Researcher: The target is a glycosyltransferase 2-like domain-containing protein from a Caulobacteraceae bacterium: MKEMIILVPTRGRPSNAVELLAEHDKLSTHSDILFVIDANDPEHNQYELQVGRDKCMTIENETRGMAYPINKAASAIVKKGEYKYFAFLGDDHRPRTAGWDDLLIQAMAKRPSMAYGNDLLQGKRLPTMITMTSDIVKALDGMVPPKMKHLYLDNFWKKLGEDLGALTYLDDVIVEHMHPIAGKAEWDEGYKEVNATEIYAFDALAYQNYIQSEAYELLKRKLRP

The starting design is a 63-residue minibinder: MDESEIEKVVKEISKEFGLTESQAKFFREIFTLFAEGYDGQDEERAIETAELMANDVKYRGPR

Predicted complex (target, then binder):
Amino acid sequence: MKEMIILVPTRGRPSNAVELLAEHDKLSTHSDILFVIDANDPEHNQYELQVGRDKCMTIENETRGMAYPINKAASAIVKKGEYKYFAFLGDDHRPRTAGWDDLLIQAMAKRPSMAYGNDLLQGKRLPTMITMTSDIVKALDGMVPPKMKHLYLDNFWKKLGEDLGALTYLDDVIVEHMHPIAGKAEWDEGYKEVNATEIYAFDALAYQNYIQSEAYELLKRKLRP
Amino acid sequence: MDESEIEKVVKEISKEFGLTESQAKFFREIFTLFAEGYDGQDEERAIETAELMANDVKYRGPR
Repeated sequence: MKEMIILVPTRGRPSNAVELLAEHDKLSTHSDILFVIDANDPEHNQYELQVGRDKCMTIENETRGMAYPINKAASAIVKKGEYKYFAFLGDDHRPRTAGWDDLLIQAMAKRPSMAYGNDLLQGKRLPTMITMTSDIVKALDGMVPPKMKHLYLDNFWKKLGEDLGALTYLDDVIVEHMHPIAGKAEWDEGYKEVNATEIYAFDALAYQNYIQSEAYELLKRKLRP
Repeated sequence: MDESEIEKVVKEISKEFGLTESQAKFFREIFTLFAEGYDGQDEERAIETAELMANDVKYRGPR
């Protein structure tokens, strides 16, 4: 069992998980990886066959977003107390730097800490992938605010890390964020067109409501050194 | 926020982020929905949200 657990919410794209697992096996030195699969995903069995059952966790997810499954997986794992660090990667992230996970872990010597690498898209601007010490996950009972669905999770990670004075960016640690798969999801694109403005507004409201809430102030107090 | 304030924010932030006409139209739609649902009196947080939305629209980073 390694020091860090990487949580990867994924749906309908087992080939993305296979590619990510290959880069993880090649370049990671201090982390285990876990693909968080929706129970109602038609590709569920393909994930288990292609990346291994021992690398999959199945979540009952009716939200159509990654916030809920990330939180459920992180909550269950942190209660076991087996990992010092938690990471999020999308299934479209690809570590490129050898020992990328160890380098980010080294940046988190203090608790609480958060660290992220260069995704070759947002770079320092936003942590589209993130690593954090387990005390943060324990205090949140998850990795993101419970009412958010899908968007602006990286904005939350940046806000929290900055408010705690605990966010480190390593420009030379590359975890590439691959471009969205064109044509992969005409069905997804059609669905996206019907609901896009509402989910953007909903998650922006949920984000702003949370960071202004007493719950967020209590979170920060619990995590202050 | 009233429509005049929303229009001003959308115009300024769209220019700041260099949004295309199509991107600015989408940004206007999502920010308007946010502003209609936002009960807060904190203009600074509303502007912060506009910047967050415009950045996401510009770089298109679904997670």

Where do they meet?

Modeller: Binder helices 2 and 3 lie against a mostly helical target surface that includes T197, Y200, A204, L205, Y207, Q208 and Q212, with Y152 and N155 alongside. Residues we number above 100 are the target's, and the rest are the binder's. All structures and effects on binding here are computed estimates, not measurements.

Researcher: The first round is E29K, in helix 2, where the glutamate only grazes T197. What happens?

Modeller: Predicted affinity is much higher, and this becomes the working design. K29 forms a salt bridge with E193, so the gain probably comes from offering that acidic residue an opposite charge.

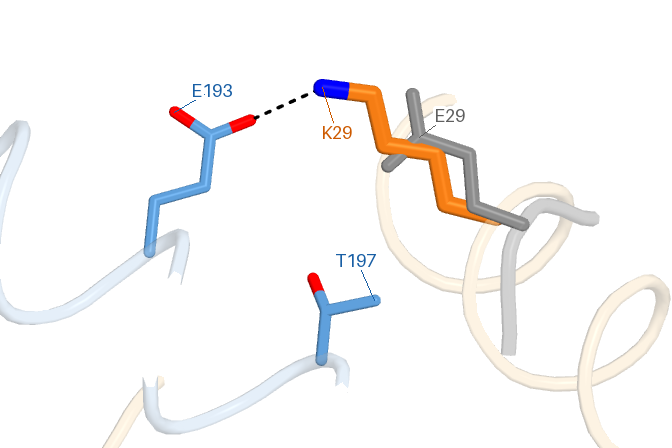
E29K is shown with the old side chain gray, the new one orange, and target residues E193 and T197 blue. In every panel, a dashed line is a polar contact in that particular model; the description keeps to bonds found in a majority of the models.

Researcher: What about F34Y with E48D? F34 rests against A204, L205 and Q208, while E48, in helix 3, hardly reaches Q208.

Modeller: The pair is predicted to be tolerated, without benefit, so the working design stays. Both replacements keep the old contacts, suggesting room for a hydroxyl on the ring.

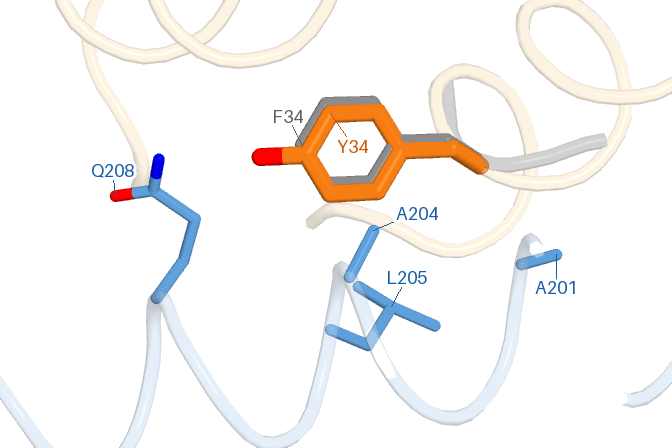
F34Y is shown with target residues A201, A204, L205 and Q208.

Researcher: And R45K with R60S, both in helix 3? R45 leans on Q212, and R60 makes a salt bridge with D154.

Modeller: That variant is inferior by the score and is dropped. K45 shifts to Q208, and S60 has no lasting contact. Losing the salt bridge may be the cost, though neither change is tested alone.

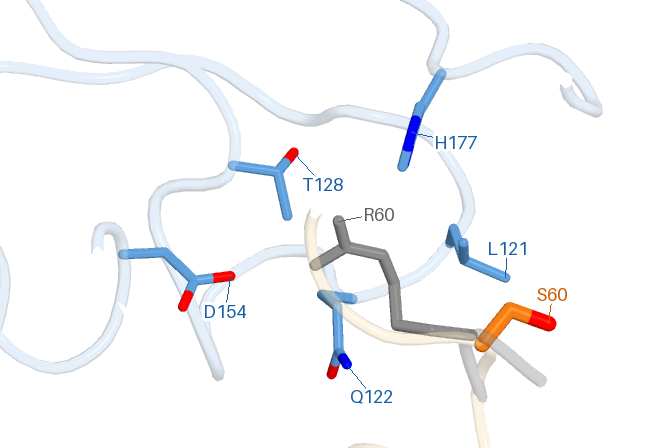
R60S appears with target residues including D154 and H177.

Researcher: L33 lies against T197 and A201, beside F34 on its A204 and L205 patch. How do L33G and F34I fare?

Modeller: They are predicted to diminish binding sharply, and the binder cannot be placed reliably. Glycine removes a side chain and tends to loosen helices, while isoleucine lacks the broad ring; either could matter.

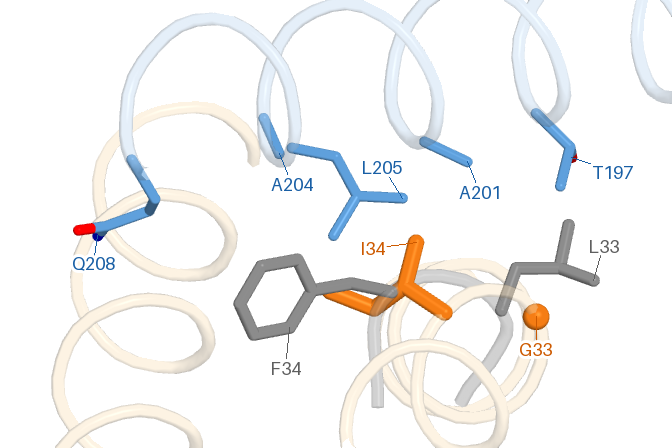
L33G and F34I are shown with target residues including T197, A201 and L205.

Researcher: What does I30T do? This helix 2 isoleucine touches T197 and Y200.

Modeller: It is predicted to be very damaging. Threonine touches the same residues, so the contacts don't explain it. Its hydroxyl may be costly to bury there.

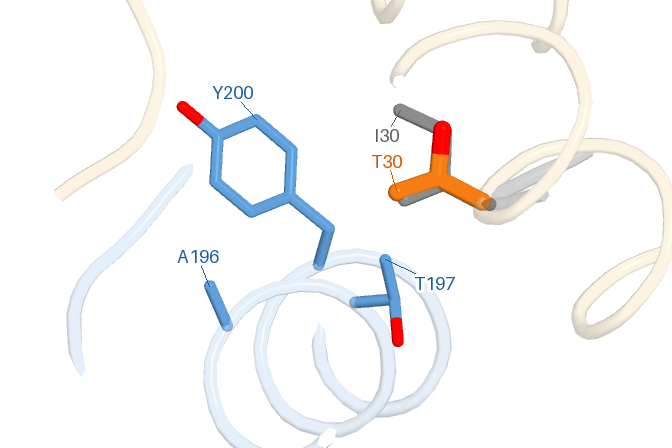
I30T appears beside target residues A196, T197 and Y200.

Researcher: Next come R45L and L52A. R45 meets Q212, and L52, in helix 3, nestles among Y152, N155 and Y207.

Modeller: Predicted affinity is far lower, with no dependable binding arrangement. Alanine may leave a gap between the tyrosines, but R45L could share the blame.

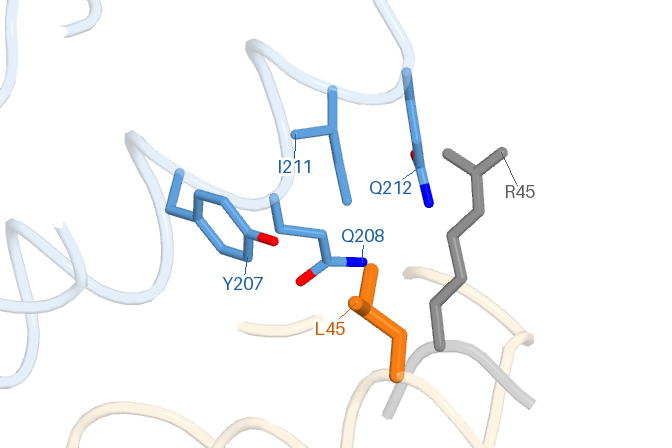
R45L is shown with target residues Y207, Q208, I211 and Q212.

Researcher: How about K29N with F34L, at the E193 salt bridge and the A204 and L205 patch?

Modeller: By the score, that is greatly inferior, and the binder's position becomes uncertain. Asparagine has no charge to pair with E193, and leucine may cover the patch less well than a ring.

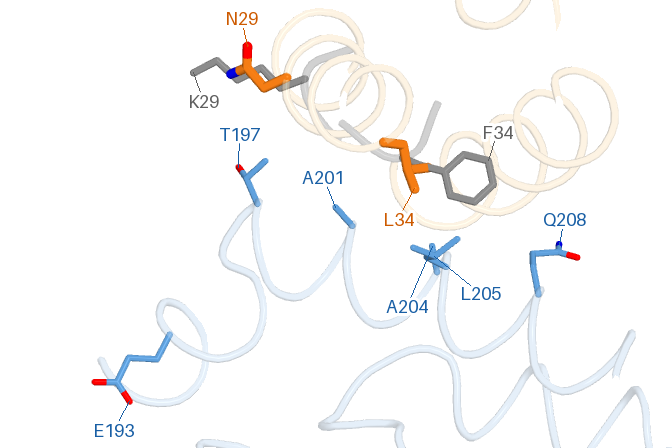
K29N and F34L appear with target residues including E193, A204 and L205.

Researcher: F34G changes the same ring, together with Y38H. Y38, in a loop, touches L205 and hydrogen-bonds to Q212. The result?

Modeller: The combination is predicted to be severely damaging, leaving no trustworthy contacts to inspect. Both original rings meet L205, so replacing them plausibly strips away hydrophobic cover.

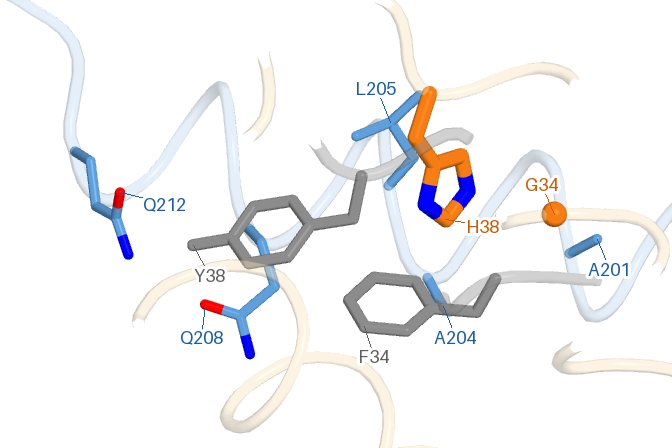
F34G and Y38H are shown with target residues including L205, Q208 and Q212.

Researcher: What of L33M with R45S? The leucine sits on T197 and A201, the arginine on Q212.

Modeller: These are predicted to boost binding, and both join K29 in the working design. M33 contacts T197 and E198, S45 hydrogen-bonds to Q212, and K29 now touches T197. Methionine's flexible reach or serine's hydrogen bond could be responsible.

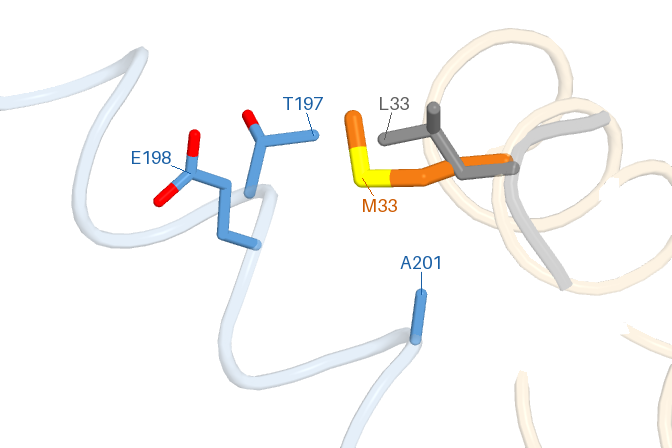
L33M appears with target residues T197, E198 and A201.

Researcher: Then S45T and L52S, at that Q212 hydrogen bond and the Y152, N155 and Y207 pocket?

Modeller: Predicted affinity is much lower than the working design's. T45 touches Q208 instead. S52 keeps Y152 and hydrogen-bonds to N155 but loses Y207, while Y59 leaves Q122 and R125. A small polar residue probably suits this aromatic pocket poorly, though S45T may contribute.

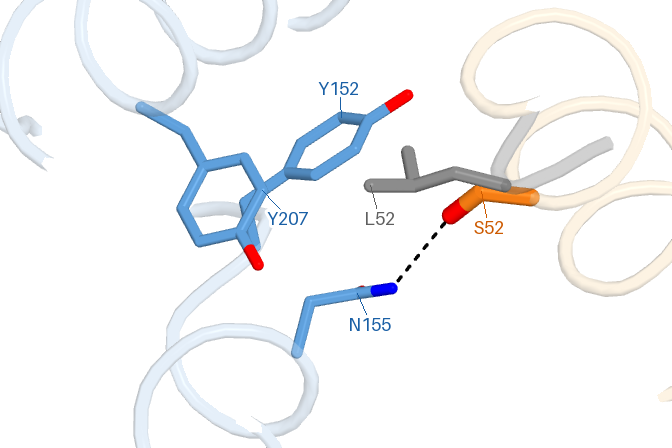
L52S is shown among target residues Y152, N155 and Y207.

Researcher: Suppose that pocket gets L52M, along with S22N in helix 2, where serine just brushes E186.

Modeller: The variant is about level by the score, so neither change is kept. N22 makes no consistent contact, and M52 retains all three of leucine's partners, apparently serving as a comparable hydrophobic filler.

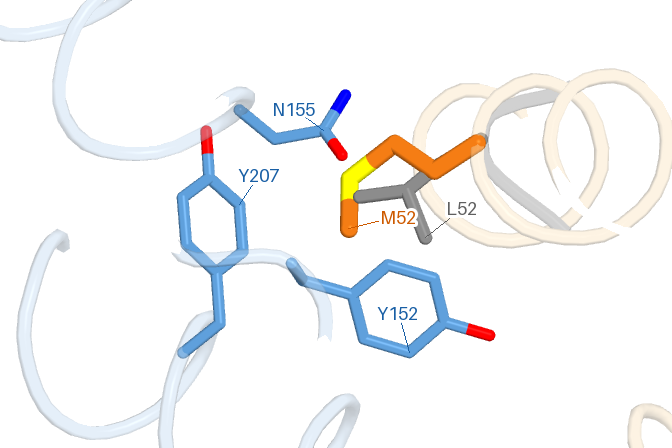
L52M appears among target residues Y152, N155 and Y207.

Researcher: And L52I in the same pocket, with F26N? In the working design, F26 of helix 2 lies against W187 and Y200.

Modeller: Together they are predicted to diminish binding greatly. N26 merely skims E193, and I52 loses Y207. Both the missing ring and isoleucine's branching near the backbone could weaken the packing.

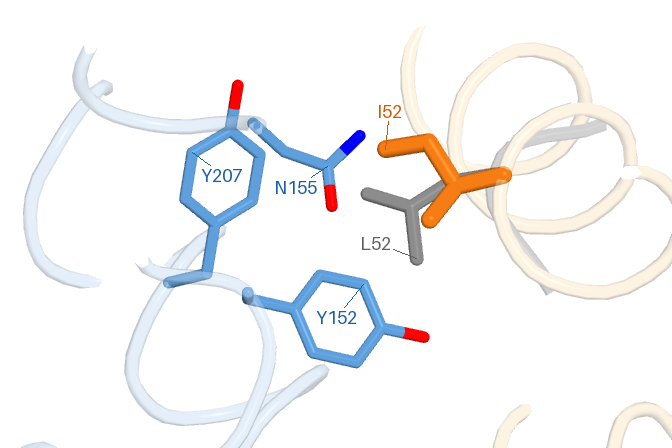
L52I is shown with target residues Y152, N155 and Y207.

Researcher: What about E48L with P62F? E48 has only slight contact with Q208, as does the loop residue P62 with Y200.

Modeller: This round is predicted to be highly damaging, and no convincing placement emerges. The old contacts don't explain that; the binder's own shape may suffer.

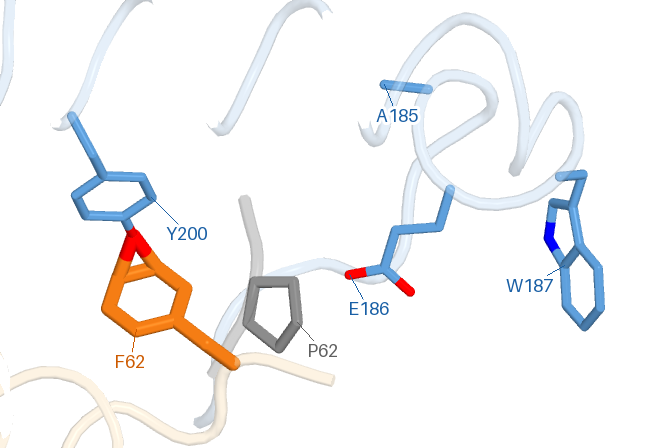
P62F appears with target residues A185, E186, W187 and Y200.

Researcher: How does I30A do with L52M? I30 touches T197 and Y200, and L52 touches Y152, N155 and Y207.

Modeller: The pair is predicted to be advantageous and enters the working design. Both positions keep their partners. F26 gains A196 and T197, and D56 hydrogen-bonds to Y200 while leaving Y152, although S45 loses its bond to Q212. Since L52M made little difference alongside S22N, the smaller alanine may help by letting helix 2 settle closer, but it is not tested alone.

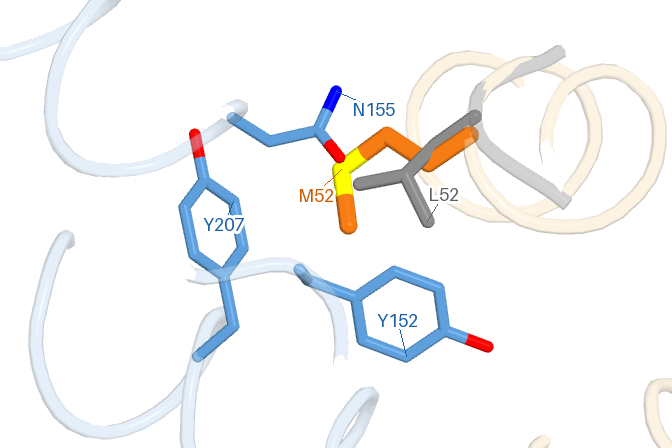
L52M is shown beside target residues Y152, N155 and Y207.

Researcher: And D56H with R63Q? D56, in helix 3, lies against Y200 and hydrogen-bonds to it, while the terminal R63 touches L151.

Modeller: Predicted affinity is essentially unchanged, so the working design stands. H56 contacts Y152 and Y200 and hydrogen-bonds to D154 and N155, with a backbone bond to Y200. However, Q63 lets go of L151, and G61 loses its backbone bond to Y200. The gains and losses may cancel.

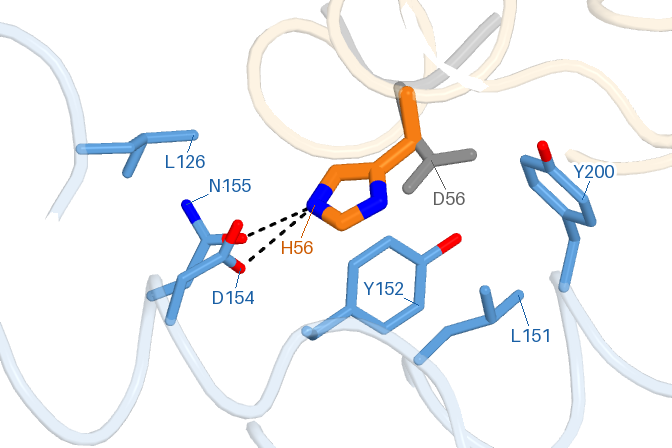
D56H appears with target residues including Y152, D154, N155 and Y200.

Researcher: Which design is best overall?

Modeller: The one carrying E29K, I30A, L33M, R45S and L52M. It is far superior to the start by the score, with a confidently predicted interface: MDESEIEKVVKEISKEFGLTESQAKFFRKAFTMFAEGYDGQDEESAIETAEMMANDVKYRGPR

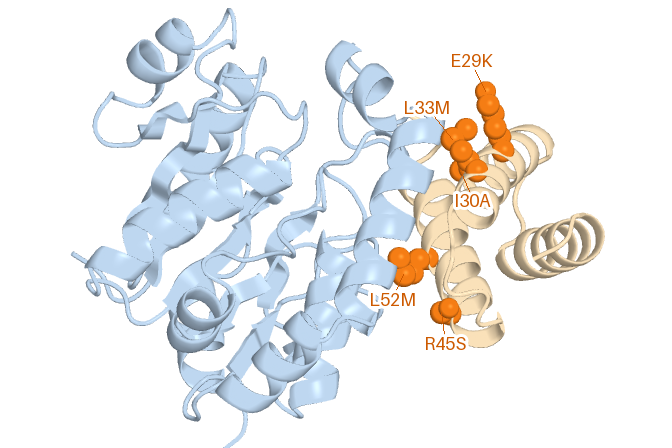
The final complex shows the target in pale blue, the binder in pale orange, and the changed side chains as orange spheres.

Researcher: So what does this target want from a binder?

Modeller: The predictions favor a hydrophobic face with polar edges. That means aromatic rings at 26, against Y200, and at 34, over A204 and L205; nonpolar alanine or isoleucine at 30; and methionine or leucine at 33, near T197, and at 52, between Y152 and Y207. Lysine is favored at 29, near E193, although its salt bridge is absent from the final model. Hydrogen bonds link Y38 to Q212, E48 and T49 to Q208, and D56 and G61 to Y200.

They argue most directly against threonine at 30. With less certainty, because the changes came in pairs, they also discourage removing the rings at 26 or 34, putting glycine in helix 2, and placing a small, polar or beta-branched residue at 52.